# Editing a minibinder against a Helicobacter DNA-deoxyinosine glycosylase

Target, DNA-deoxyinosine glycosylase from Helicobacter (possibly a single domain): MQANIIHSHSFTPIFNQNSKVLILGSFPSITSETFGFYYGNSNNRFWSVLACVFNEVLPTSKDRHLQNKEIIKIQSDFLLTHHIALWDCVQTCKRKANNSSDTNLEILSFNDIARLVSKSQISTIFCNGKLARKAFDTLCSHHKDQTPNNNTILNLPIFTLPSTSSANARYKLEALIKEWSILKEFL

Starting design, a 67-residue minibinder: MSRKNLTPEEWEDLIEAFEELIMIGLQSGMTDEEMFSLAKQFLPGLTDEQIEEFFRIVKRLRKMLEQ

Predicted complex (target, then binder):
């Protein structure tokens, strides 16, 4: 008896009409969902790296003096002030709680990156890590309108930056900051 | 891994992608079958055997680093 189907949903995008660059992750993380915002678990270095790139101080979930809503507002305002948009490639997926088949996880939809770009000034895309880049490539191939050369996001410069995940032992914090500083060249 | 068609750069890109995939999977409580399914959807150029080999390699690497 299959009792449960589990759905995972990406956060809504952070952007406005003045956004110039888009940072993409691959897939929503349950730990980020618990905090209620992108990269919300303190183990991910994303917010620390961005704070350092822009010579600013940002709160994270380690700041016990602040509620999550306050942290999220400050982080969101920081992104918008710097003209940075933030989203993930996968919009929704489903999982069977008591699987019995070859297909235990199914991507149901990808986020409409082209529409986001059309509502903003986004001219450059940055993937946070190699998996995010692979997810982006998959998103582009699943965009099956069969109208070659009409996919505007394929014509944008696309960079893959080293993952800010704590699992990325190849990059110490200082090295991440150096690599992520390329954002400023496109703002 | 048994295919000689992968450049060193392509090999390293895949290792990094699989490291990230396993981390997301563990954080999301995914089974090995779910992680395999996700890999097939994000890495369609790989055969099932290649996906299994990369998972094995990355799991060994993680075990070594935890020493």
């Amino acid at each position: 008896m299959q009792a449960n189907i589990i759905h995972s949903h990406s956060f809504t995008p952070i952007f406005n009409q003045n956004s110039k660059v888009l940072i993409l992750g691959s897939f929503p993380s349950i730990t980020s969902e618990t905090f209620g915002f992108y990269y919300g678990n303190s183990n991910n270095r994303f917010w620390s790296v961005l704070a350092c790139v822009f010579n600013e101080v940002l709160p994270t979930s380690k700041d016990r003096h602040l509620q999550n809503k306050e942290i999220i507002k400050i982080q969101s305002d920081f992104l918008l002030t710097h003209h940075i948009a933030l989203w993930d490639c996968v919009q929704t997926c489903k999982r069977k709680a008591n699987n019995s088949s070859d297909t235990n996880l199914e991507i149901l939809s990808f986020n409409d990156i082209a529409r986001l770009v059309s509502k903003s000034q986004i001219s450059t895309i940055f993937c946070n890590g190699k998996l995010a880049r692979k997810a982006f490539d998959t998103l582009c191939s699943h965009h099956k309108d069969q109208t070659p050369n009409n996919n505007t996001i394929l014509n944008l410069p696309i960079f893959t930056l080293p993952s800010t995940s704590s699992a990325n032992a190849r990059y110490k914090l200082e090295a991440l900051i150096k690599e992520w500083s390329i954002l400023k060249e496109f703002l | 891994m048994s295919r000689k068609n992968l450049t060193p750069e392509e090999w390293e890109d895949l290792i990094e992608a699989f490291e990230e995939l396993i981390m997301i999977g563990l954080q999301s409580g995914m089974t090995d079958e779910e992680m395999f399914s996700l890999a097939k959807q994000f890495l369609p150029g790989l055969t099932d055997e290649q996906i299994e080999e990369f998972f094995r390699i990355v799991k060994r690497l993680r075990k070594m680093l935890e020493q």

The site combines a hydrophobic patch (target Phe27, Leu105, Ile107 and Leu131), basic side chains (Arg95, Lys130, Lys134 and Arg170) and exposed backbone along the strand from Asp102 to Ile107. The binder meets it with its first two helices and adjoining loops.

All structures and outcomes here are computed predictions, plausible but untested by experiment. Each mutant is built on and compared with the baseline, the best design up to that point.

## 1. L21H/G29K/L38E

L21H/G29K/L38E is predicted to impair binding severely, and the mutant has no reliable pose. In the baseline, binder Leu21 rests on target Leu131, Leu38 contacts target Phe27, Leu105 and Ile107, and Gly29 hydrogen-bonds through its backbone to target Arg95. Polar groups probably suit the hydrophobic patch poorly, and Lys29 may repel Arg95, but these effects cannot be separated.

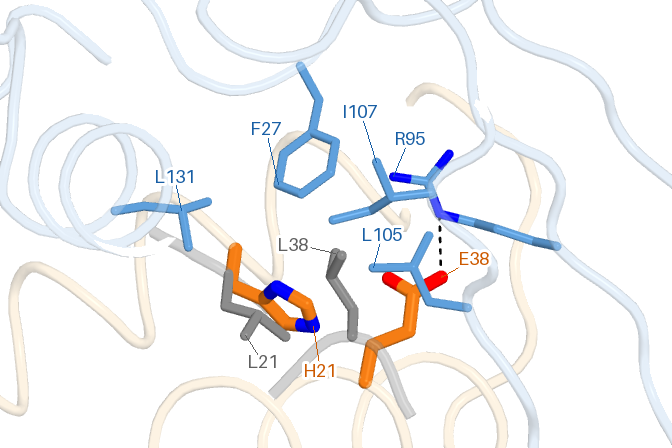
L38E and L21H near target Phe27, Leu105, Ile107 and Leu131, with old side chains in gray, new ones in orange and target residues in blue. Throughout, dashed lines are the polar contacts of just the one model drawn; the discussion ignores those that don't recur across predictions.

## 2. E12W/E34W/F42P

With E12W/E34W/F42P, predicted binding is much weaker and the binder's placement is uncertain. Binder Glu12 and Glu34 normally form salt bridges with target Arg170 and Arg95, respectively, which tryptophan cannot do. Proline also removes the Phe42 ring from among target Phe27, Val90, Ile107, Leu131 and Ala135, and may distort helix 2. Any of these could contribute.

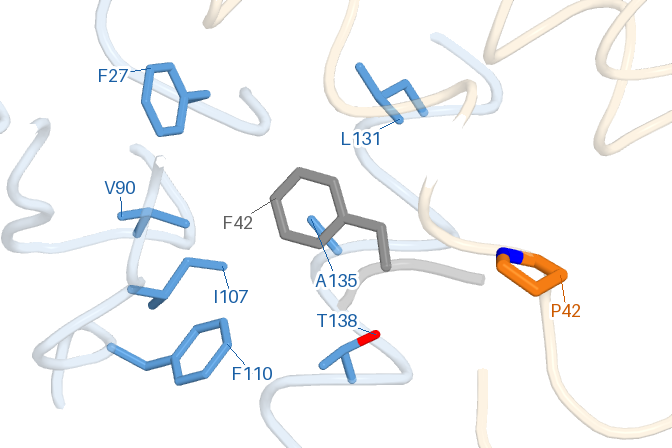
F42P laid onto the baseline pose, near target Phe27, Val90, Ile107, Leu131 and Ala135.

## 3. D13Q/M23L/Q41D

D13Q/M23L/Q41D greatly reduces predicted binding, leaving no dependable model of the complex. Neutral Gln13 cannot keep the salt bridge from binder Asp13 to target Lys130. Aspartate may be too short to replace the hydrogen bonds from binder Gln41 to the backbone of target Leu105 and Ile107, while Leu23 reshapes a side chain that touches target Ala167. No edit is singled out.

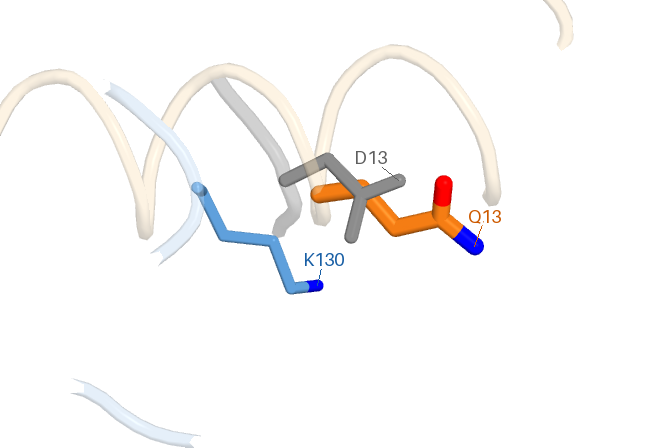
D13Q laid onto the baseline pose, beside target Lys130.

## 4. D13F/E20N/T31P

Predicted binding is far weaker for D13F/E20N/T31P, with no settled pose. Phe13 removes the charge facing target Lys130. Binder Glu20, which hydrogen-bonds to the backbone of target Lys130 and Leu131, becomes shorter and neutral. Binder Thr31 has no steady target contact, though proline could alter its loop. Lost polar interactions are a plausible cause.

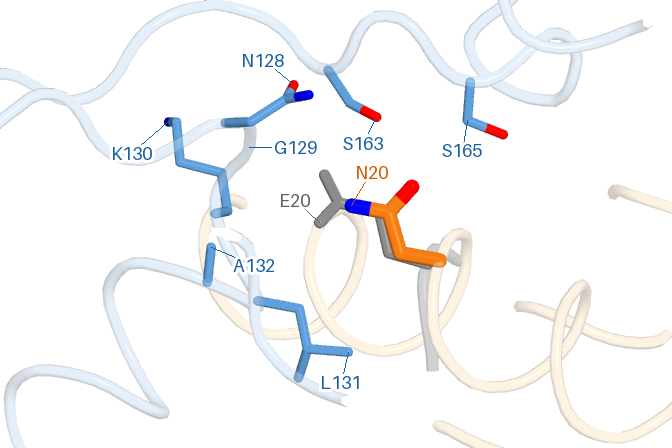
E20N laid onto the baseline pose, near target Gly129, Lys130, Leu131 and Ser163.

## 5. E20D

E20D is predicted to impair binding. Binder Asp20 keeps the hydrogen bonds to the backbone of target Lys130 and Leu131 and adds one to Ser163, but lacks glutamate's packing against Gly129 and Ser163. Binder Glu16 also loses its salt bridge with target Lys130. With the charge conserved, side-chain length appears to matter here.

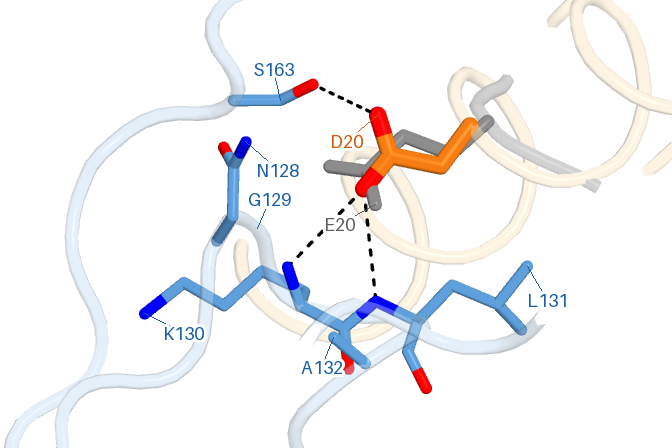
E20D beside target Gly129, Lys130, Leu131 and Ser163.

## 6. E34L

E34L sharply reduces predicted binding, and the mutant cannot be placed with confidence. Binder Glu34 lies against target Arg95 and Leu105 and forms a salt bridge with the arginine. Leucine offers a nonpolar surface but no charge, which suggests that the carboxylate is important.

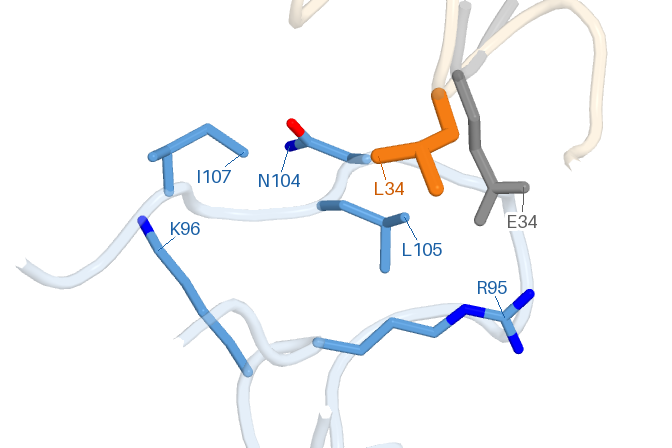
E34L near target Arg95, Asn104 and Leu105.

## 7. E16M/E34L/F42Y

For E16M/E34L/F42Y, predicted binding is much weaker and the pose is unresolved. Methionine cannot make the salt bridges from binder Glu16 to target Lys130 and Arg170, and Tyr42 brings a hydroxyl to a largely nonpolar pocket. Because E34L alone causes a large predicted loss, this mutant says little about the other edits.

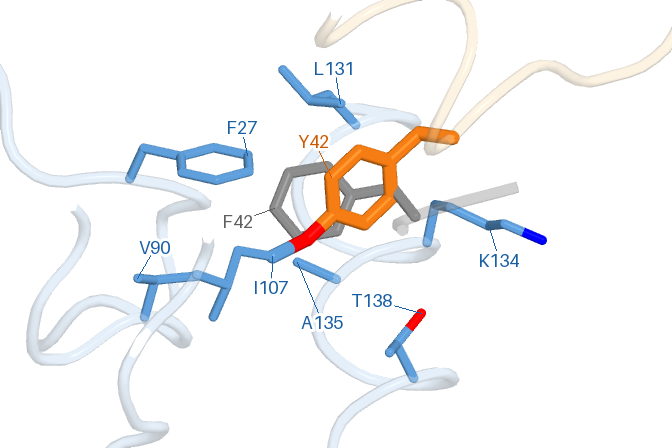
F42Y among target Phe27, Val90, Ile107, Leu131 and Ala135.

## 8. M30F

M30F is predicted to impair binding greatly. Like methionine, Phe30 in the binder's loop contacts target Phe27 and Leu105, and it also reaches Arg95. The contacts do not explain the loss, although a rigid ring may fit this space less well than a flexible chain.

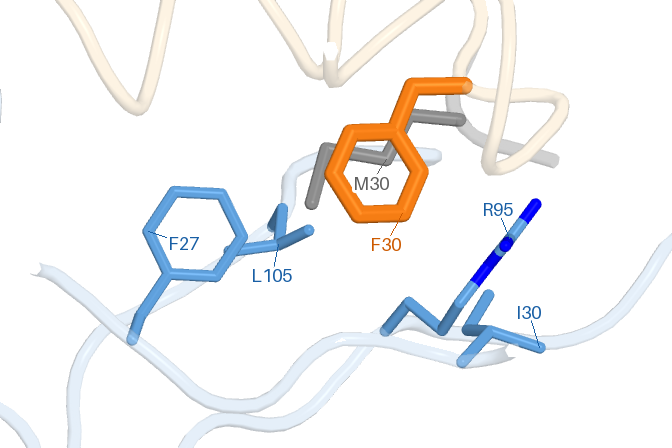
M30F beside target Phe27, Arg95 and Leu105.

## 9. E16K

With E16K, predicted binding is reduced. Binder Lys16 still lies against target Lys130 and Arg170, but the salt bridges are gone and its positive charge sits close to Arg170. Elsewhere, binder Arg3 approaches the similarly charged target Lys134, and binder Ser28 loses its backbone hydrogen bond to target Arg95. Repulsion replacing attraction is the likely cause.

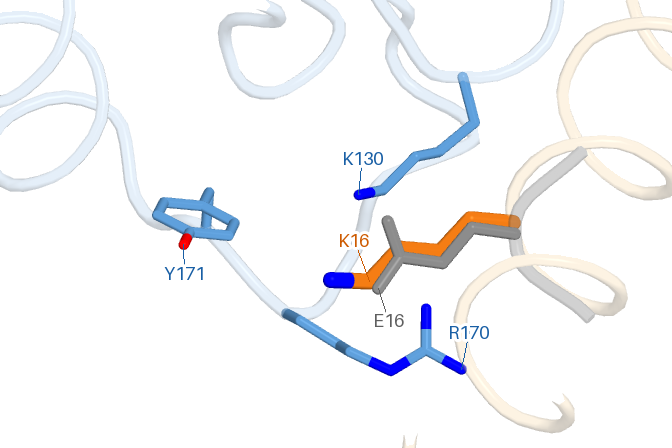
E16K near target Lys130 and Arg170.

## 10. E16P

E16P makes predicted binding much weaker, and no credible pose emerges. Proline gives up the pairing of binder Glu16 with target Lys130 and Arg170, and lacks the backbone NH needed within helix 1. Since it fares worse than the charge reversal, a disturbed helix probably adds to the loss.

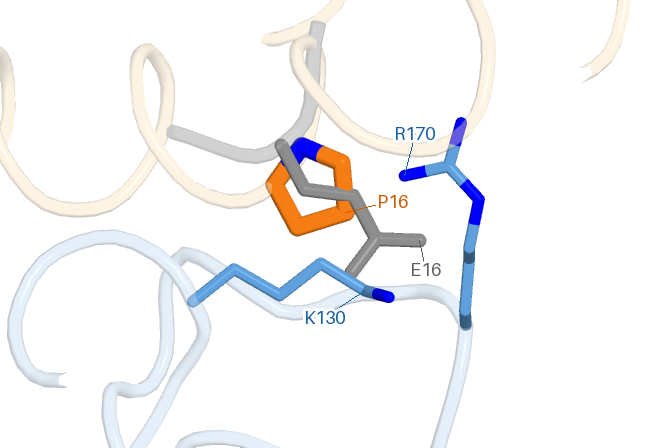
E16P near target Lys130 and Arg170.

## 11. A17T

A17T is predicted to improve binding. Binder Ala17 touches target Lys130, whereas the larger Thr17 rests on Leu131. Binder Asp13 stops packing against target Lys130 but keeps that salt bridge and gains one with Lys134. Binder Glu20 and Phe42 add packing with target Lys130 and Thr138, respectively. The extra bulk may seat helix 1 more snugly, and this mutant becomes the baseline.

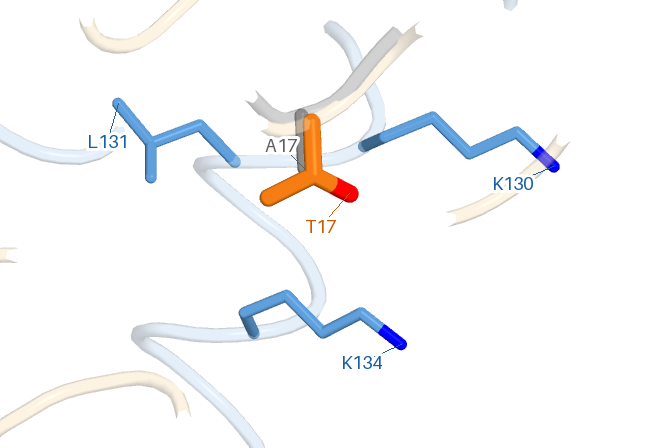
A17T beside target Lys130, Leu131 and Lys134.

## 12. E19K/E20Q/S28A

Predicted binding is greatly reduced by E19K/E20Q/S28A, and the binder's position is uncertain. Lys19 reverses a charge paired with target Arg170, Gln20 neutralizes the group accepting hydrogen bonds from the backbone of target Lys130 and Leu131, and Ala28 removes a hydroxyl beside target Ile30. A less acidic helix 1 probably matches this basic surface poorly, though no edit is isolated.

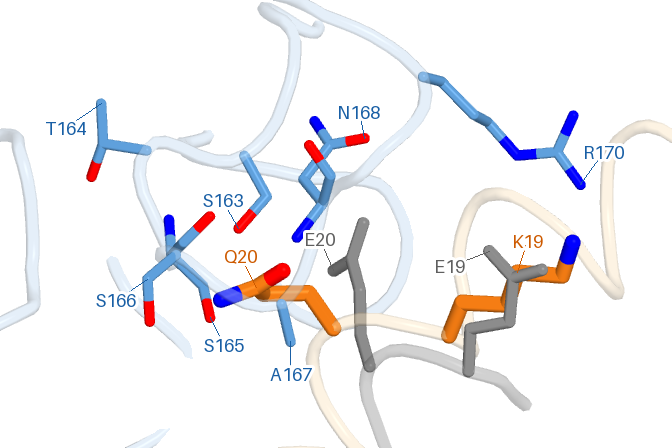
E20Q and E19K laid onto the baseline pose, near target Ser163, Ala167 and Arg170.

## 13. D13M

D13M leads to much weaker predicted binding. Binder Met13 lies against target Lys130 and Lys134 but cannot form the salt bridges that aspartate makes with them. Nonpolar contact appears to be a poor substitute for charge here, consistent with the earlier mutants carrying Gln13 or Phe13.

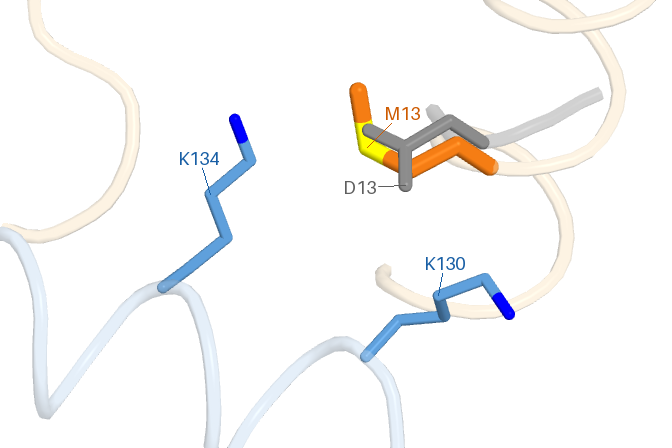
D13M beside target Lys130 and Lys134.

## 14. D13A/L38M/R62N

D13A/L38M/R62N is predicted to impair binding heavily, with no trustworthy pose. Ala13 forfeits the salt bridges to target Lys130 and Lys134. Met38 replaces a leucine set against target Phe27 and Ile107, while binder Arg62, in helix 3, only grazes target Ala167. Given D13M, the lost charge could suffice, leaving the other edits' effects unknown.

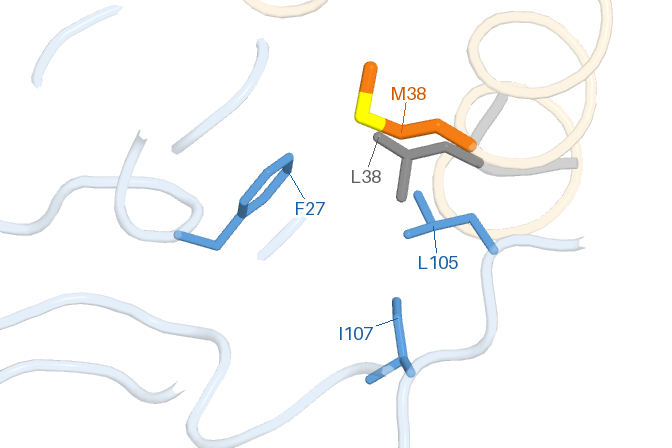
L38M near target Phe27, Leu105 and Ile107.

## 15. E34I

With E34I, predicted binding is far weaker. Binder Ile34 contacts target Thr103 and Asn104 as well as Arg95 and Leu105, and binder Leu38 gains contact with target Leu105. However, Arg95 loses both its salt bridge and its hydrogen bond to the backbone of binder Gly29. Together with E34L, this suggests that packing cannot replace the acid.

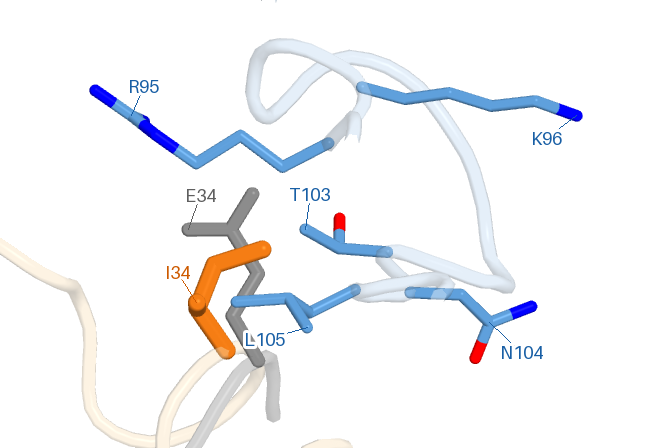
E34I beside target Arg95, Thr103, Asn104 and Leu105.

## 16. E20A/Q41M/F42R

E20A/Q41M/F42R strongly reduces predicted binding and yields no reliable complex. The side chains of binder Ala20 and Met41 cannot maintain the hydrogen bonds to the target backbone at Lys130/Leu131 and Leu105/Ile107, respectively. Arg42 puts a charge where phenylalanine meets target Val90, Ile107, Leu131, Ala135 and Thr138. Each change is a plausible liability.

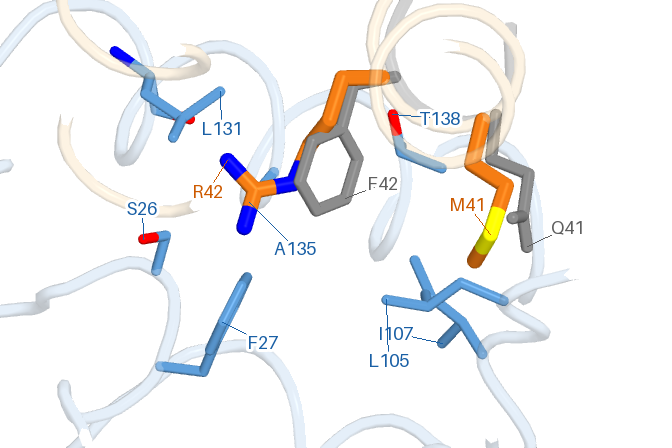
F42R and Q41M laid onto the baseline pose, near target Leu105, Ile107, Leu131 and Ala135.

## 17. S28N/E33N/F42L

Predicted binding is stronger with S28N/E33N/F42L. Binder Asn28 keeps serine's contacts and adds a hydrogen bond to the backbone of target Ile30. Where binder Glu33 only brushes target Ser101 and Thr103, Asn33 hydrogen-bonds to Asn104 and the Thr103 backbone. Binder Leu42 retains contact with target Ile107, Leu131, Ala135 and Thr138, though not Val90, and binder Ile24 now reaches target Leu131. The new hydrogen bonds may help, but credit belongs to the set, which is carried into the baseline.

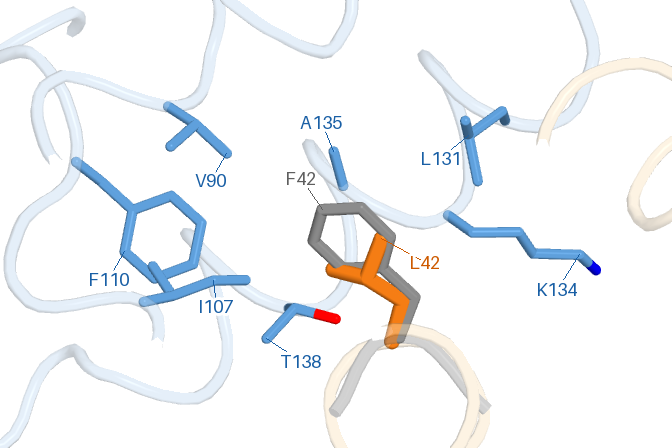
F42L among target Val90, Ile107, Leu131, Ala135 and Thr138.

## 18. L21I/I24L/K63R

L21I/I24L/K63R leaves predicted binding essentially unchanged. Binder Ile21 still touches target Leu131, Leu24 still meets target Phe27 and Leu131, and position 63 has no steady target contact before or after. Binder Met30 and Leu42 lose contact with target Phe27 and Leu131, respectively. The patch seems to tolerate these isomer swaps together, but the baseline is retained.

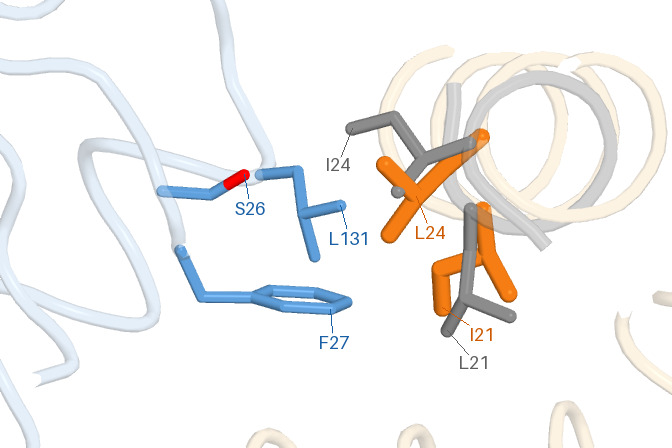
I24L and L21I beside target Phe27 and Leu131.

## The final design

The best design carries A17T/S28N/E33N/F42L. Its interface is modelled with confidence, and its predicted binding is much stronger than that of the starting design.

Final sequence: MSRKNLTPEEWEDLIETFEELIMIGLQNGMTDNEMFSLAKQLLPGLTDEQIEEFFRIVKRLRKMLEQ

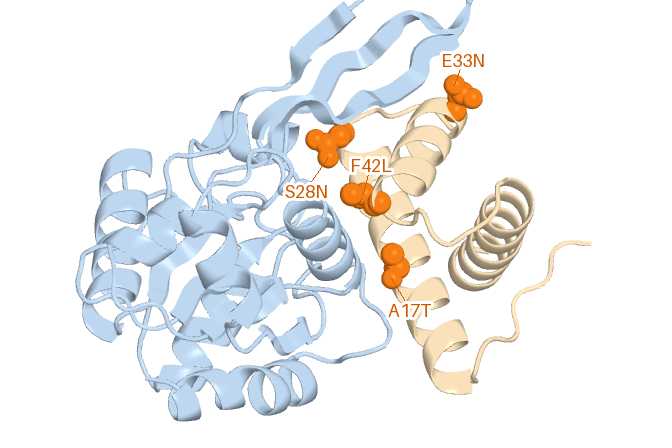
The final complex, with the target in pale blue, the binder in pale orange and side chains that differ from the start as orange spheres.

## What this target wants from a binder

The predictions favor acids facing the target's basic residues: binder Asp13 at Lys130 and Lys134, Glu16 at Lys130 and Arg170, and Glu34 at Arg95. Binder Glu20 is preferred over aspartate for engaging the target backbone at Lys130 and Leu131. Binder Glu12 and Glu19 also pair with target Arg170, though neither is edited alone.

Over the hydrophobic patch, the favored design has aliphatic side chains at binder positions 21, 24, 38 and 42, methionine at 30, and threonine rather than alanine at 17. Around the patch, binder Asn28, Asn33, Ser37 and Gln41 hydrogen-bond to exposed target backbone, although their individual contributions are untested.

The predictions argue against trading the acid at binder position 13 or 34 for a hydrophobe, even one that adds contacts, and against lysine or proline at 16 and phenylalanine at 30. Charges in the hydrophobic patch also appear unfavorable, on the less direct evidence of combined edits.